Student: How does a nanobody grip a surface where greasy side chains lie among acids and lysines? That is the problem at this site on the DUF370 domain-containing protein from Acidaminococcaceae.

The target sequence is: MYVHLGGGCLIRAAEIIGIFSVKDNKDFYKGLKNKDGKFYEAEDLSEGGVIDSIVLSQEKIYLSAVSASTLQKRINQKLIYHNGGNNG

The starting nanobody is: QVQLQESGGGLVQPGGSLRLSCAASGFNLSDFNMYWVRQAPEKGLEWVSTINPGGGKTYYKESVKGRFTVSRDNAKNTLYLQMNSLKPEDAAQYYCATSNLKFLLPPSFYRGQGTQVTVSS

Structure prediction before any mutation:
């Protein structure tokens, strides 16, 4: 199951540990920047747009222009459609 | 091998206090951003706090500002979260984590066992 994060990035839903709105997590977002305004160990997928969400995955942090609520909807919709096909 | 071990959780009444510890091994936690995150059964993972490598900058989720204090003891390679004025909404499994482990492949966001904080009236 794959989820688009924007910026041409597809990630498996199972690799997502957490999704955080920048609006509700401003200090989390601020703590990802060094003093030069560059991101500290995070990959910016916004392509110069407004970063709206922080996606914590098993391998790295992504910064996405897609809202946290939209990403959560994408995950929930894909889990419903794809988990309903369990081979068990 | 990188390992994080959380401890110090327990049952407290609303308004109570707890101090969580996170013992790190296999790396020097002073070299990395360190995070506290939590997960309640009905909610996804929440970020709680960040402390930078130098320890001079700390960051907090808005709902815990003024109540929680993140700190570390570099000599013991241990991260702390002092939690005061606890509320029922703070009840969760608490984990320490780091996101800046390029030197330590594969990356480790952990999720060891965590430590449970329960707040009941």
């Amino acid at each position: 199951m794959y989820v688009h994060l924007g910026g041409g990035c597809l990630i498996r839903a199972a690799e997502i540990i957490g999704i955080f709105s920048v609006k509700d997590n401003k200090d989390f977002y601020k703590g990802l920047k060094n003093k030069d305004g560059k991101f500290y160990e995070a990959e910016d997928l916004s392509e110069g747009g407004v970063i709206d969400s922080i996606v914590l995955s098993q391998e790295k942090i992504y910064l996405s222009a897609v809202s946290a609520s939209t990403l959560q909807k994408r995950i929930n919709q894909k889990l419903i459609y794809h988990n309903g096909g369990n081979n068990g | 091998q990188v390992q994080l071990q959380e401890s110090g959780g327990g049952l407290v009444q609303p308004g109570g206090s707890l101090r969580l510890s996170c013992a790190a091994s296999g790396f020097n936690l002073s070299d990395f951003n360190m995070y506290w995150v939590r997960q309640a059964p009905e909610k996804g993972l929440e970020w709680v706090s960040t402390i930078n490598p130098g320890g001079g900058k700390t960051y907090y989720k808005e709902s815990v500002k003024g109540r929680f204090t993140v700190s570390r003891d570099n000599a013991k390679n241990t991260l702390y979260l002092q939690m005061n004025s606890l509320k029922p909404e703070d009840a969760a499994q608490y984990y320490c984590a780091t996101s800046n482990l390029k030197f330590l492949l594969p990356p480790s966001f952990y999720r060891g066992q965590g430590t449970q904080v329960t707040v009941s009236s």

Tutor: Every structure and outcome here is computed, with a predicted interface score standing in for an assay. Numbering runs sequentially along each chain, without an antibody scheme.

At the start, the binder's Y35 in CDR1 touches target F28, and Y59 in CDR2 lies against the helical target residues D27, K30 and G31. From the framework, W47 meets target F20, D27 and F28, L45 meets target I17, and K65 forms a salt bridge with target D27. In CDR3, S99 rests on target I61, and F109 on target I17, L56 and Q58.

Student: Call the best design so far the parent. What does Y35->R do in CDR1?

Tutor: The variant is about level by the score, so the parent stays. Arginine keeps the tyrosine's contact with target F28 and adds a salt bridge to target E41. The pose shifts, however: binder V37 and L45 reach target F20 while W47 leaves it, and binder Y59 loses target D27 and K30. Gains and losses may cancel.

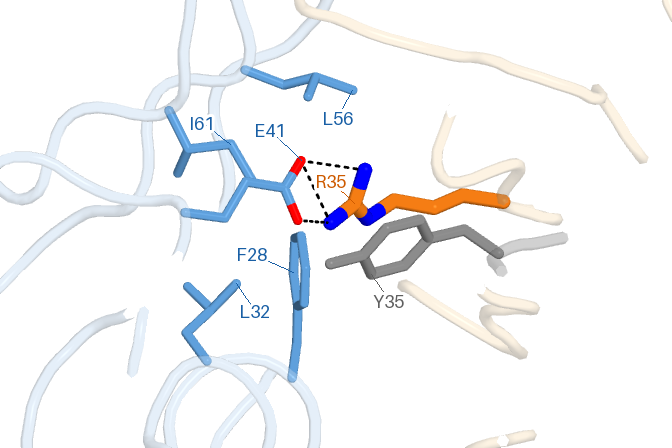
Y35->R is shown near target F28, L32 and E41, with the old side chain gray, the new one orange and target residues blue. Each close-up shows one of several predicted models, with close polar atoms joined by dashes; the text counts only contacts that most of the models share.

Student: What about K102->Y in CDR3?

Tutor: It is inferior by the score and is dropped. The lysine has no stable contact with the target, and the tyrosine variant cannot be placed reliably, so the contacts offer no explanation.

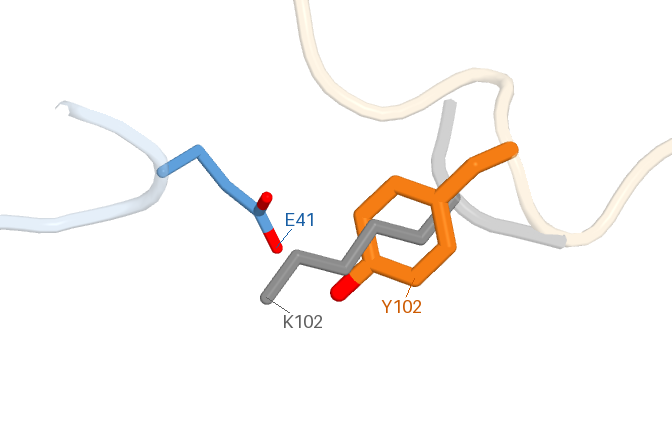
K102->Y appears near target E41, with the variant laid onto the parent's pose.

Student: And N100->G with P107->N, in the same loop?

Tutor: The score hardly moves, and neither change is kept. Binder position 100 goes from no settled contact to grazing target E41. Position 107 trades a faint touch on target Q58 for equally faint ones on E59 and K60.

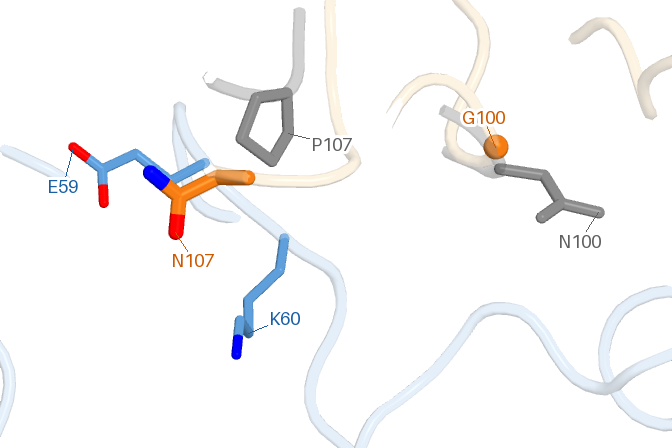
N100->G and P107->N appear with target E59 and K60, with the parent laid onto the new pose.

Student: How does K102->R fare?

Tutor: It roughly ties with the parent, so lysine stays. The change preserves the positive charge, and neither side chain engages the target consistently.

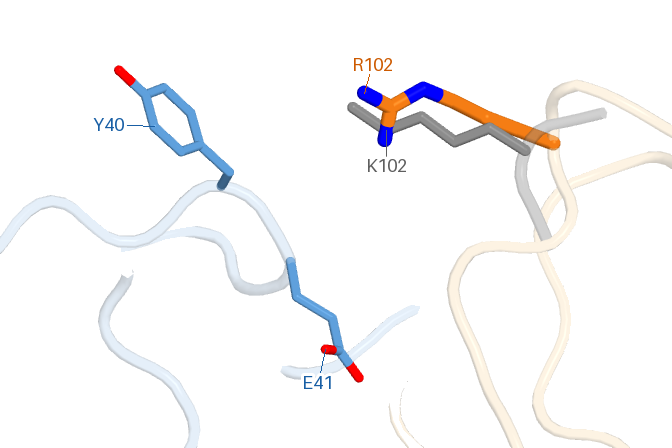
K102->R is shown with target Y40 and E41.

Student: Next door in CDR3, what comes of L101->R?

Tutor: This variant is superior by the score and becomes the parent. Leucine has no regular partner, whereas arginine lies against target E41 and hydrogen-bonds to the backbone of E41 and A42. Its reach and hydrogen-bond donors probably suit this edge of the site, despite the like charge of target K60 nearby. Binder Y35 also gains target L32 and I61, and binder L45 gains F20, so the benefit may be partly indirect.

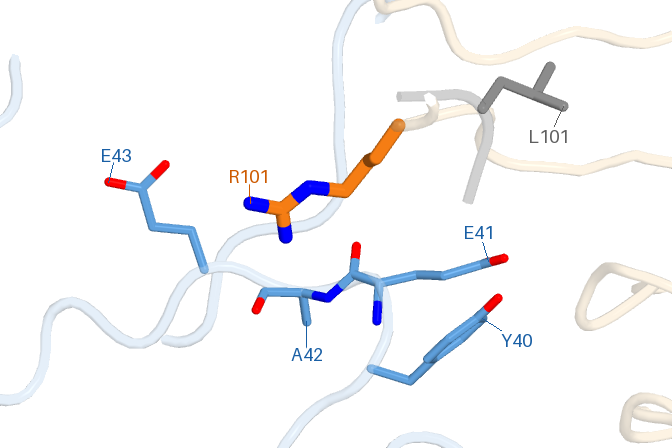
L101->R appears beside target Y40, E41, A42 and E43, with the parent laid onto the new pose.

Student: Back in CDR1, what about N33->K?

Tutor: By the score it is inferior, and asparagine stays. Both residues hydrogen-bond to the backbone of target G31 and touch target E41. The longer, charged lysine adds no contact, and binder R101 loses its bond to target A42, which may account for the decline.

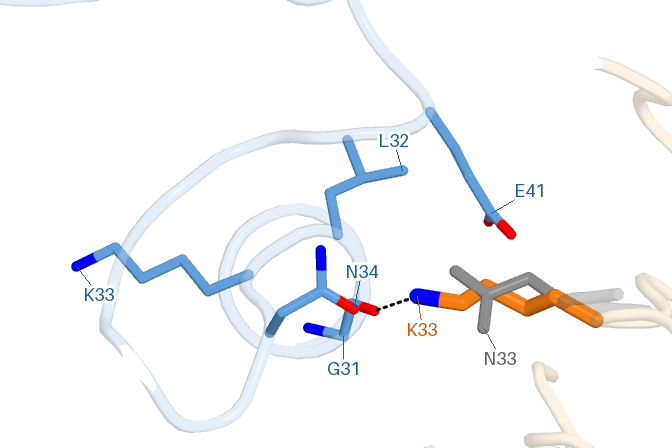
N33->K is shown among target G31, L32, K33, N34 and E41.

Student: What happens with F109->S in CDR3?

Tutor: The result is about even, and the parent stands. Serine gives up the ring's packing against target I17, L56 and Q58, along with a backbone hydrogen bond to Q58. The binder settles into a shifted pose, losing some other contacts but bringing its Y35 to target L56, V37 to target F20 and W47 to target N25. That rearrangement may compensate.

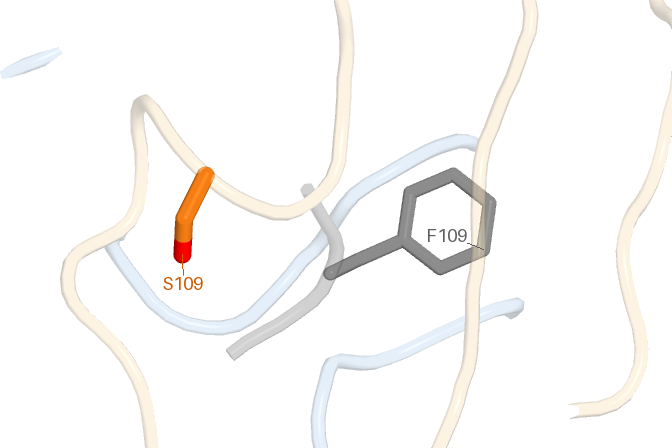
F109->S is shown with the parent laid onto the new pose and no target residue near enough to draw.

Student: And T50->M in CDR2?

Tutor: That is inferior by the score, so it is left behind. Threonine only brushes target F28, while the longer methionine reaches target G31. Binder Y60 gains a hydrogen bond to target D27, but binder N33, R101 and S108 lose theirs to target G31, A42 and E59, respectively. The extra bulk seems to disturb the surrounding fit.

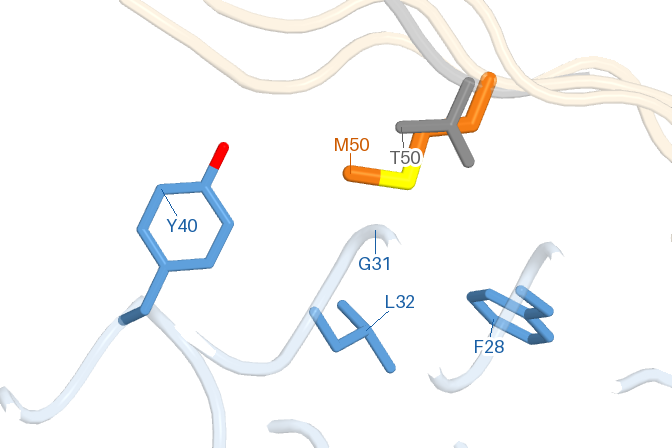
T50->M is shown with target F28, G31, L32 and Y40.

Student: Suppose CDR3 takes S99->I and S108->R together?

Tutor: The pair is far superior by the score, and both enter the parent. Serine 99 touches only target I61, while isoleucine spreads over E59, K60 and I61. At binder position 108, arginine gives up serine's hydrogen bonds to the backbone of target Q58 and E59 and merely skims them. Binder Y35 and R101 also lose contacts. A branched hydrocarbon covering the target strand is a plausible source of the gain, but neither change is tested alone.

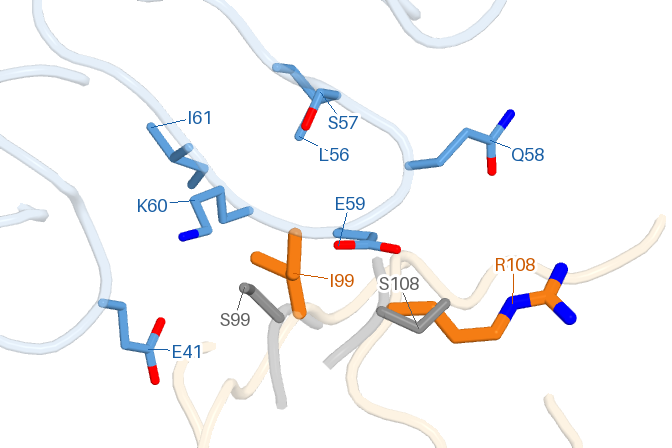
S99->I and S108->R appear with target E41 and the stretch from L56 to I61.

Student: On that parent, what does F109->R do?

Tutor: It is far inferior by the score, and phenylalanine stays. The packing on target I17, L56 and Q58 and the backbone bond to Q58 vanish, and arginine finds no lasting partner. Binder I99 gains target L56, evidently too little to compensate. A charged group probably suits this greasy patch poorly. The earlier serine variant loses the same contacts, but in another parent and with a shifted pose.

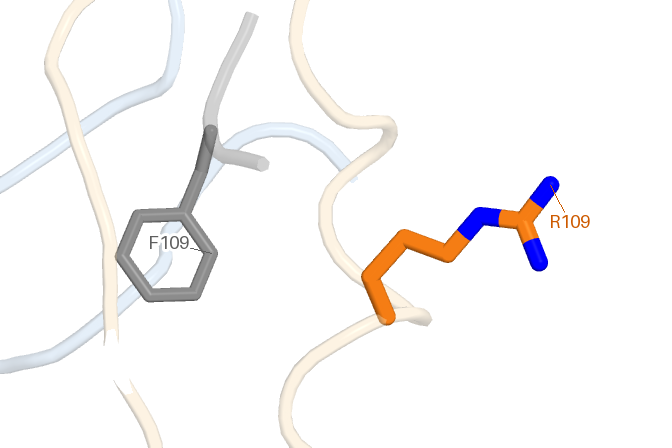
F109->R is shown with the parent laid onto the new pose and no target residue within drawing range.

Student: What about P107->R, also in CDR3?

Tutor: The score is essentially unchanged, so proline remains. Proline only grazes target Q58 and E59, leaving little contact to lose. Arginine brings a positive charge near target K60, while binder I99 gains target L56, with no clear net effect.

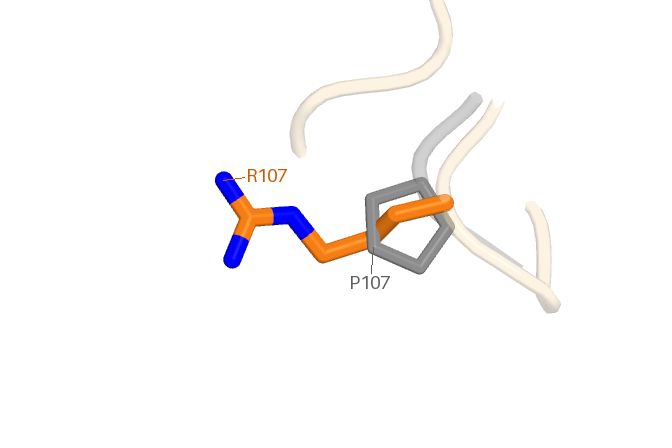
P107->R is shown with no target residue close enough to draw.

Student: And P107->K?

Tutor: It is on a par with the parent and is not adopted. Lysine keeps a faint touch on target Q58 and loses the one on E59, so the position stays peripheral.

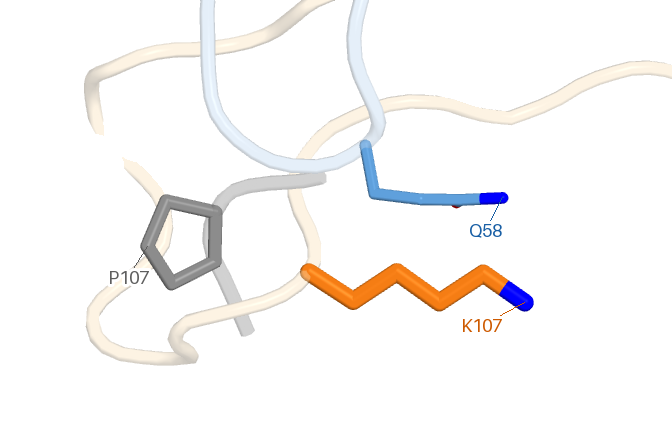
P107->K appears near target Q58, with the parent laid onto the new pose.

Student: And P107->S?

Tutor: By the score this one is far inferior, and it is discarded. Serine brushes target Q58 much as lysine does. Binder I99 loses target K60, while binder R108 gains a backbone bond to target Q58. These contacts don't explain so large a drop. Nor does losing proline's rigidity, since arginine and lysine are tolerated.

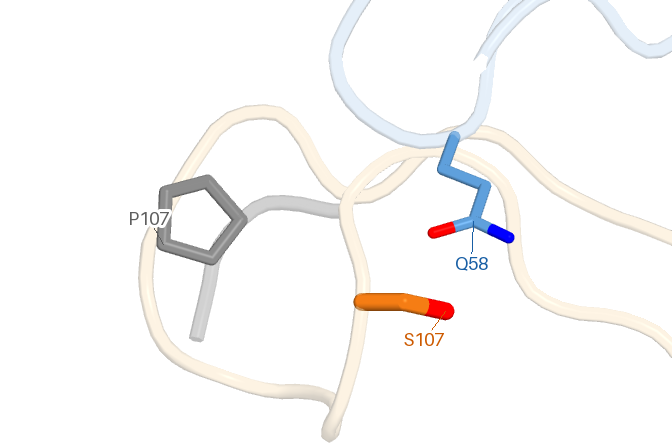
P107->S is shown beside target Q58, with the parent laid onto the new pose.

Student: In CDR2, how does Y59->I compare?

Tutor: It is inferior by a wide margin in the score, so tyrosine stays. The tyrosine lies along target D27, K30 and G31, whereas the isoleucine variant has no dependable pose. A broad ring may cover this helix, particularly where glycine leaves it open, in a way a shorter, branched side chain cannot.

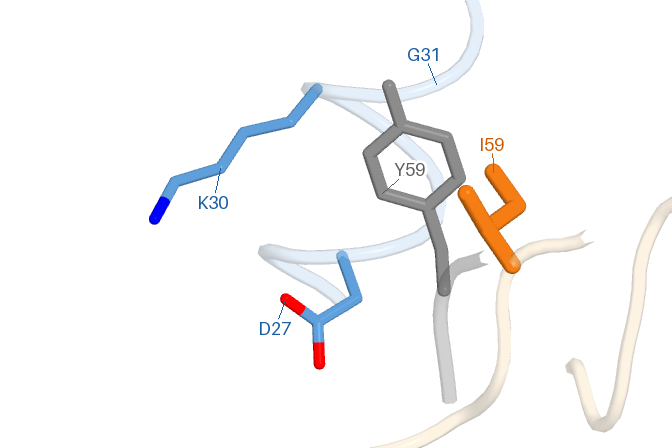
Y59->I is shown with target D27, K30 and G31.

Student: What about R108->Y with F109->N in CDR3?

Tutor: The variant is far inferior by the score, and neither change survives. Binder position 108 loses its light touch on target Q58 and E59, and position 109 loses its packing and backbone bond. Neither new residue holds a contact. Removing the phenylalanine is a likely cause, given F109->R, though this pair cannot separate the two effects.

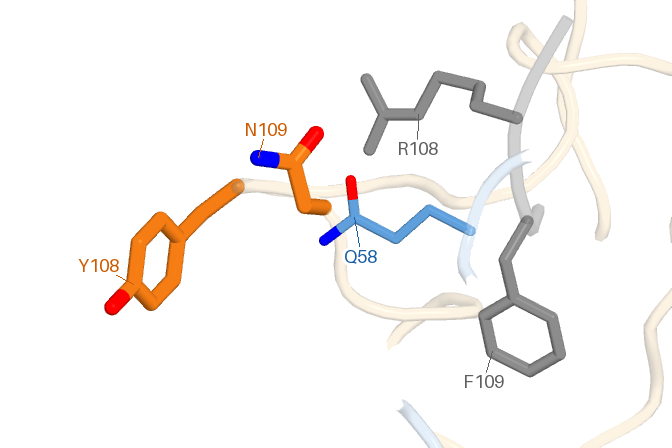
R108->Y and F109->N appear with target Q58, with the parent laid onto the new pose.

Student: What does G55->D do in CDR2?

Tutor: It is superior by the score and is carried forward. Glycine has no persistent contact, while aspartate forms a salt bridge with K35 in a target loop. Binder N33 also gains target Y40, binder Y35 regains target L32, and binder N52 hydrogen-bonds to the backbone of target G31. The charge pair plausibly helps seat CDR1 and CDR2 together.

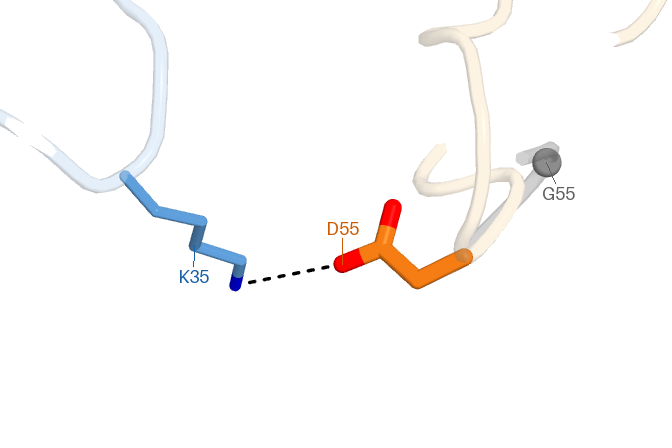
G55->D appears with target K35, with the parent laid onto the new pose.

Student: And N100->G with R101->G in CDR3?

Tutor: Together they are superior by the score, giving a new parent. Asparagine grazes target E41 and arginine packs against it, while both glycines only skim it. Binder I99 now reaches target E41 and leaves K60. A trimmer, more flexible loop may let I99 settle differently, though neither glycine can take the credit alone. By this stage R101 has already lost the backbone bonds it first makes, which may make it dispensable.

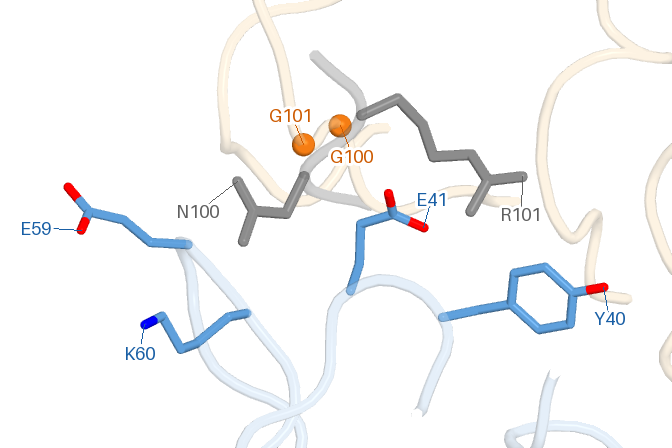
N100->G and R101->G are shown with target Y40, E41, E59 and K60.

Student: What about N33->F in CDR1 with G101->T in CDR3?

Tutor: That combination is inferior by the score, so the parent stays. Phenylalanine touches target Y40 and E41 but lacks asparagine's hydrogen bond to the backbone of target G31. Threonine, like glycine, only skims E41. Binder Y35 loses target L32, binder N52 loses its bond to G31, and binder P53 loses Y40. The ring may disrupt this polar network, but threonine's share is unknown.

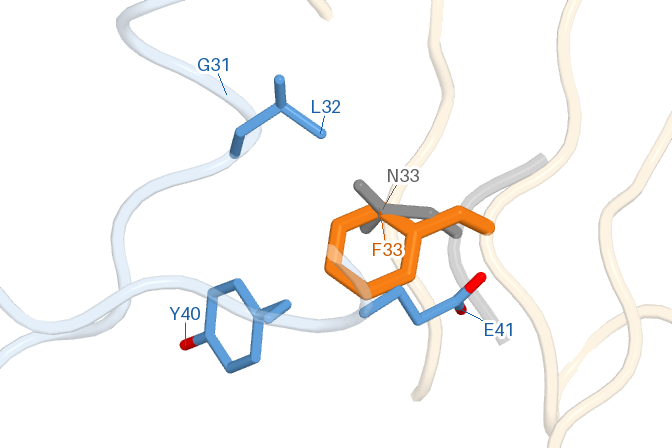
N33->F is shown with target G31, L32, Y40 and E41.

Student: Which design is best overall?

Tutor: The one carrying G55->D, S99->I, N100->G, L101->G and S108->R relative to the start. It is far superior to the start by the score, and its interface is predicted with confidence.

Its sequence is: QVQLQESGGGLVQPGGSLRLSCAASGFNLSDFNMYWVRQAPEKGLEWVSTINPGDGKTYYKESVKGRFTVSRDNAKNTLYLQMNSLKPEDAAQYYCATIGGKFLLPPRFYRGQGTQVTVSS

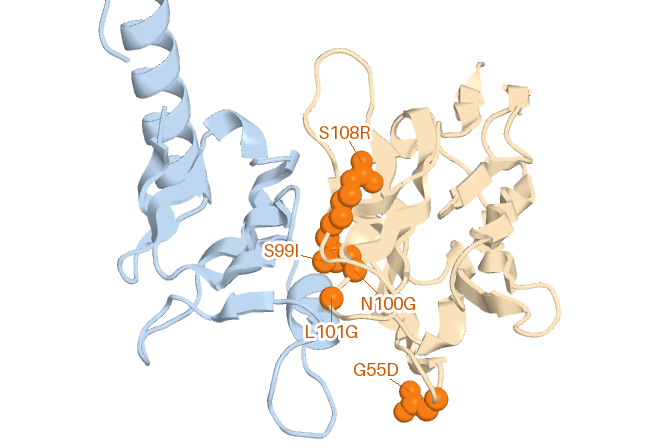
The whole final complex shows the target in pale blue and the binder in pale orange, with side chains that differ from the start as orange spheres.

Student: So what does this target want from a binder?

Tutor: The predictions favor aromatic cover for the target's helical region: binder Y35 on target F28 and L32, W47 on target F20, D27 and F28, and Y59 along target D27, K30 and G31. Across the strands and adjoining loops they favor hydrophobic side chains, with binder I99 on target E41, L56 and I61, and F109 on target I17, L56 and Q58.

Around that core they favor matched polar groups: an acid at binder 55 for target K35, a base at binder 65 for target D27, and asparagines at binder 33 and 52 for the backbone of target G31. Binder W47, N52 and K65 are never varied, so their roles rest on modelled contacts alone. I99 is favored together with R108, and the glycines at 100 and 101 as a pair.

In the binder, the predictions argue against replacing Y59, removing F109 once I99 and R108 are present, adding bulk at 33 or 50, and placing tyrosine at 102 or serine at 107. Extra positive charge at 35 or 107 brings no predicted gain.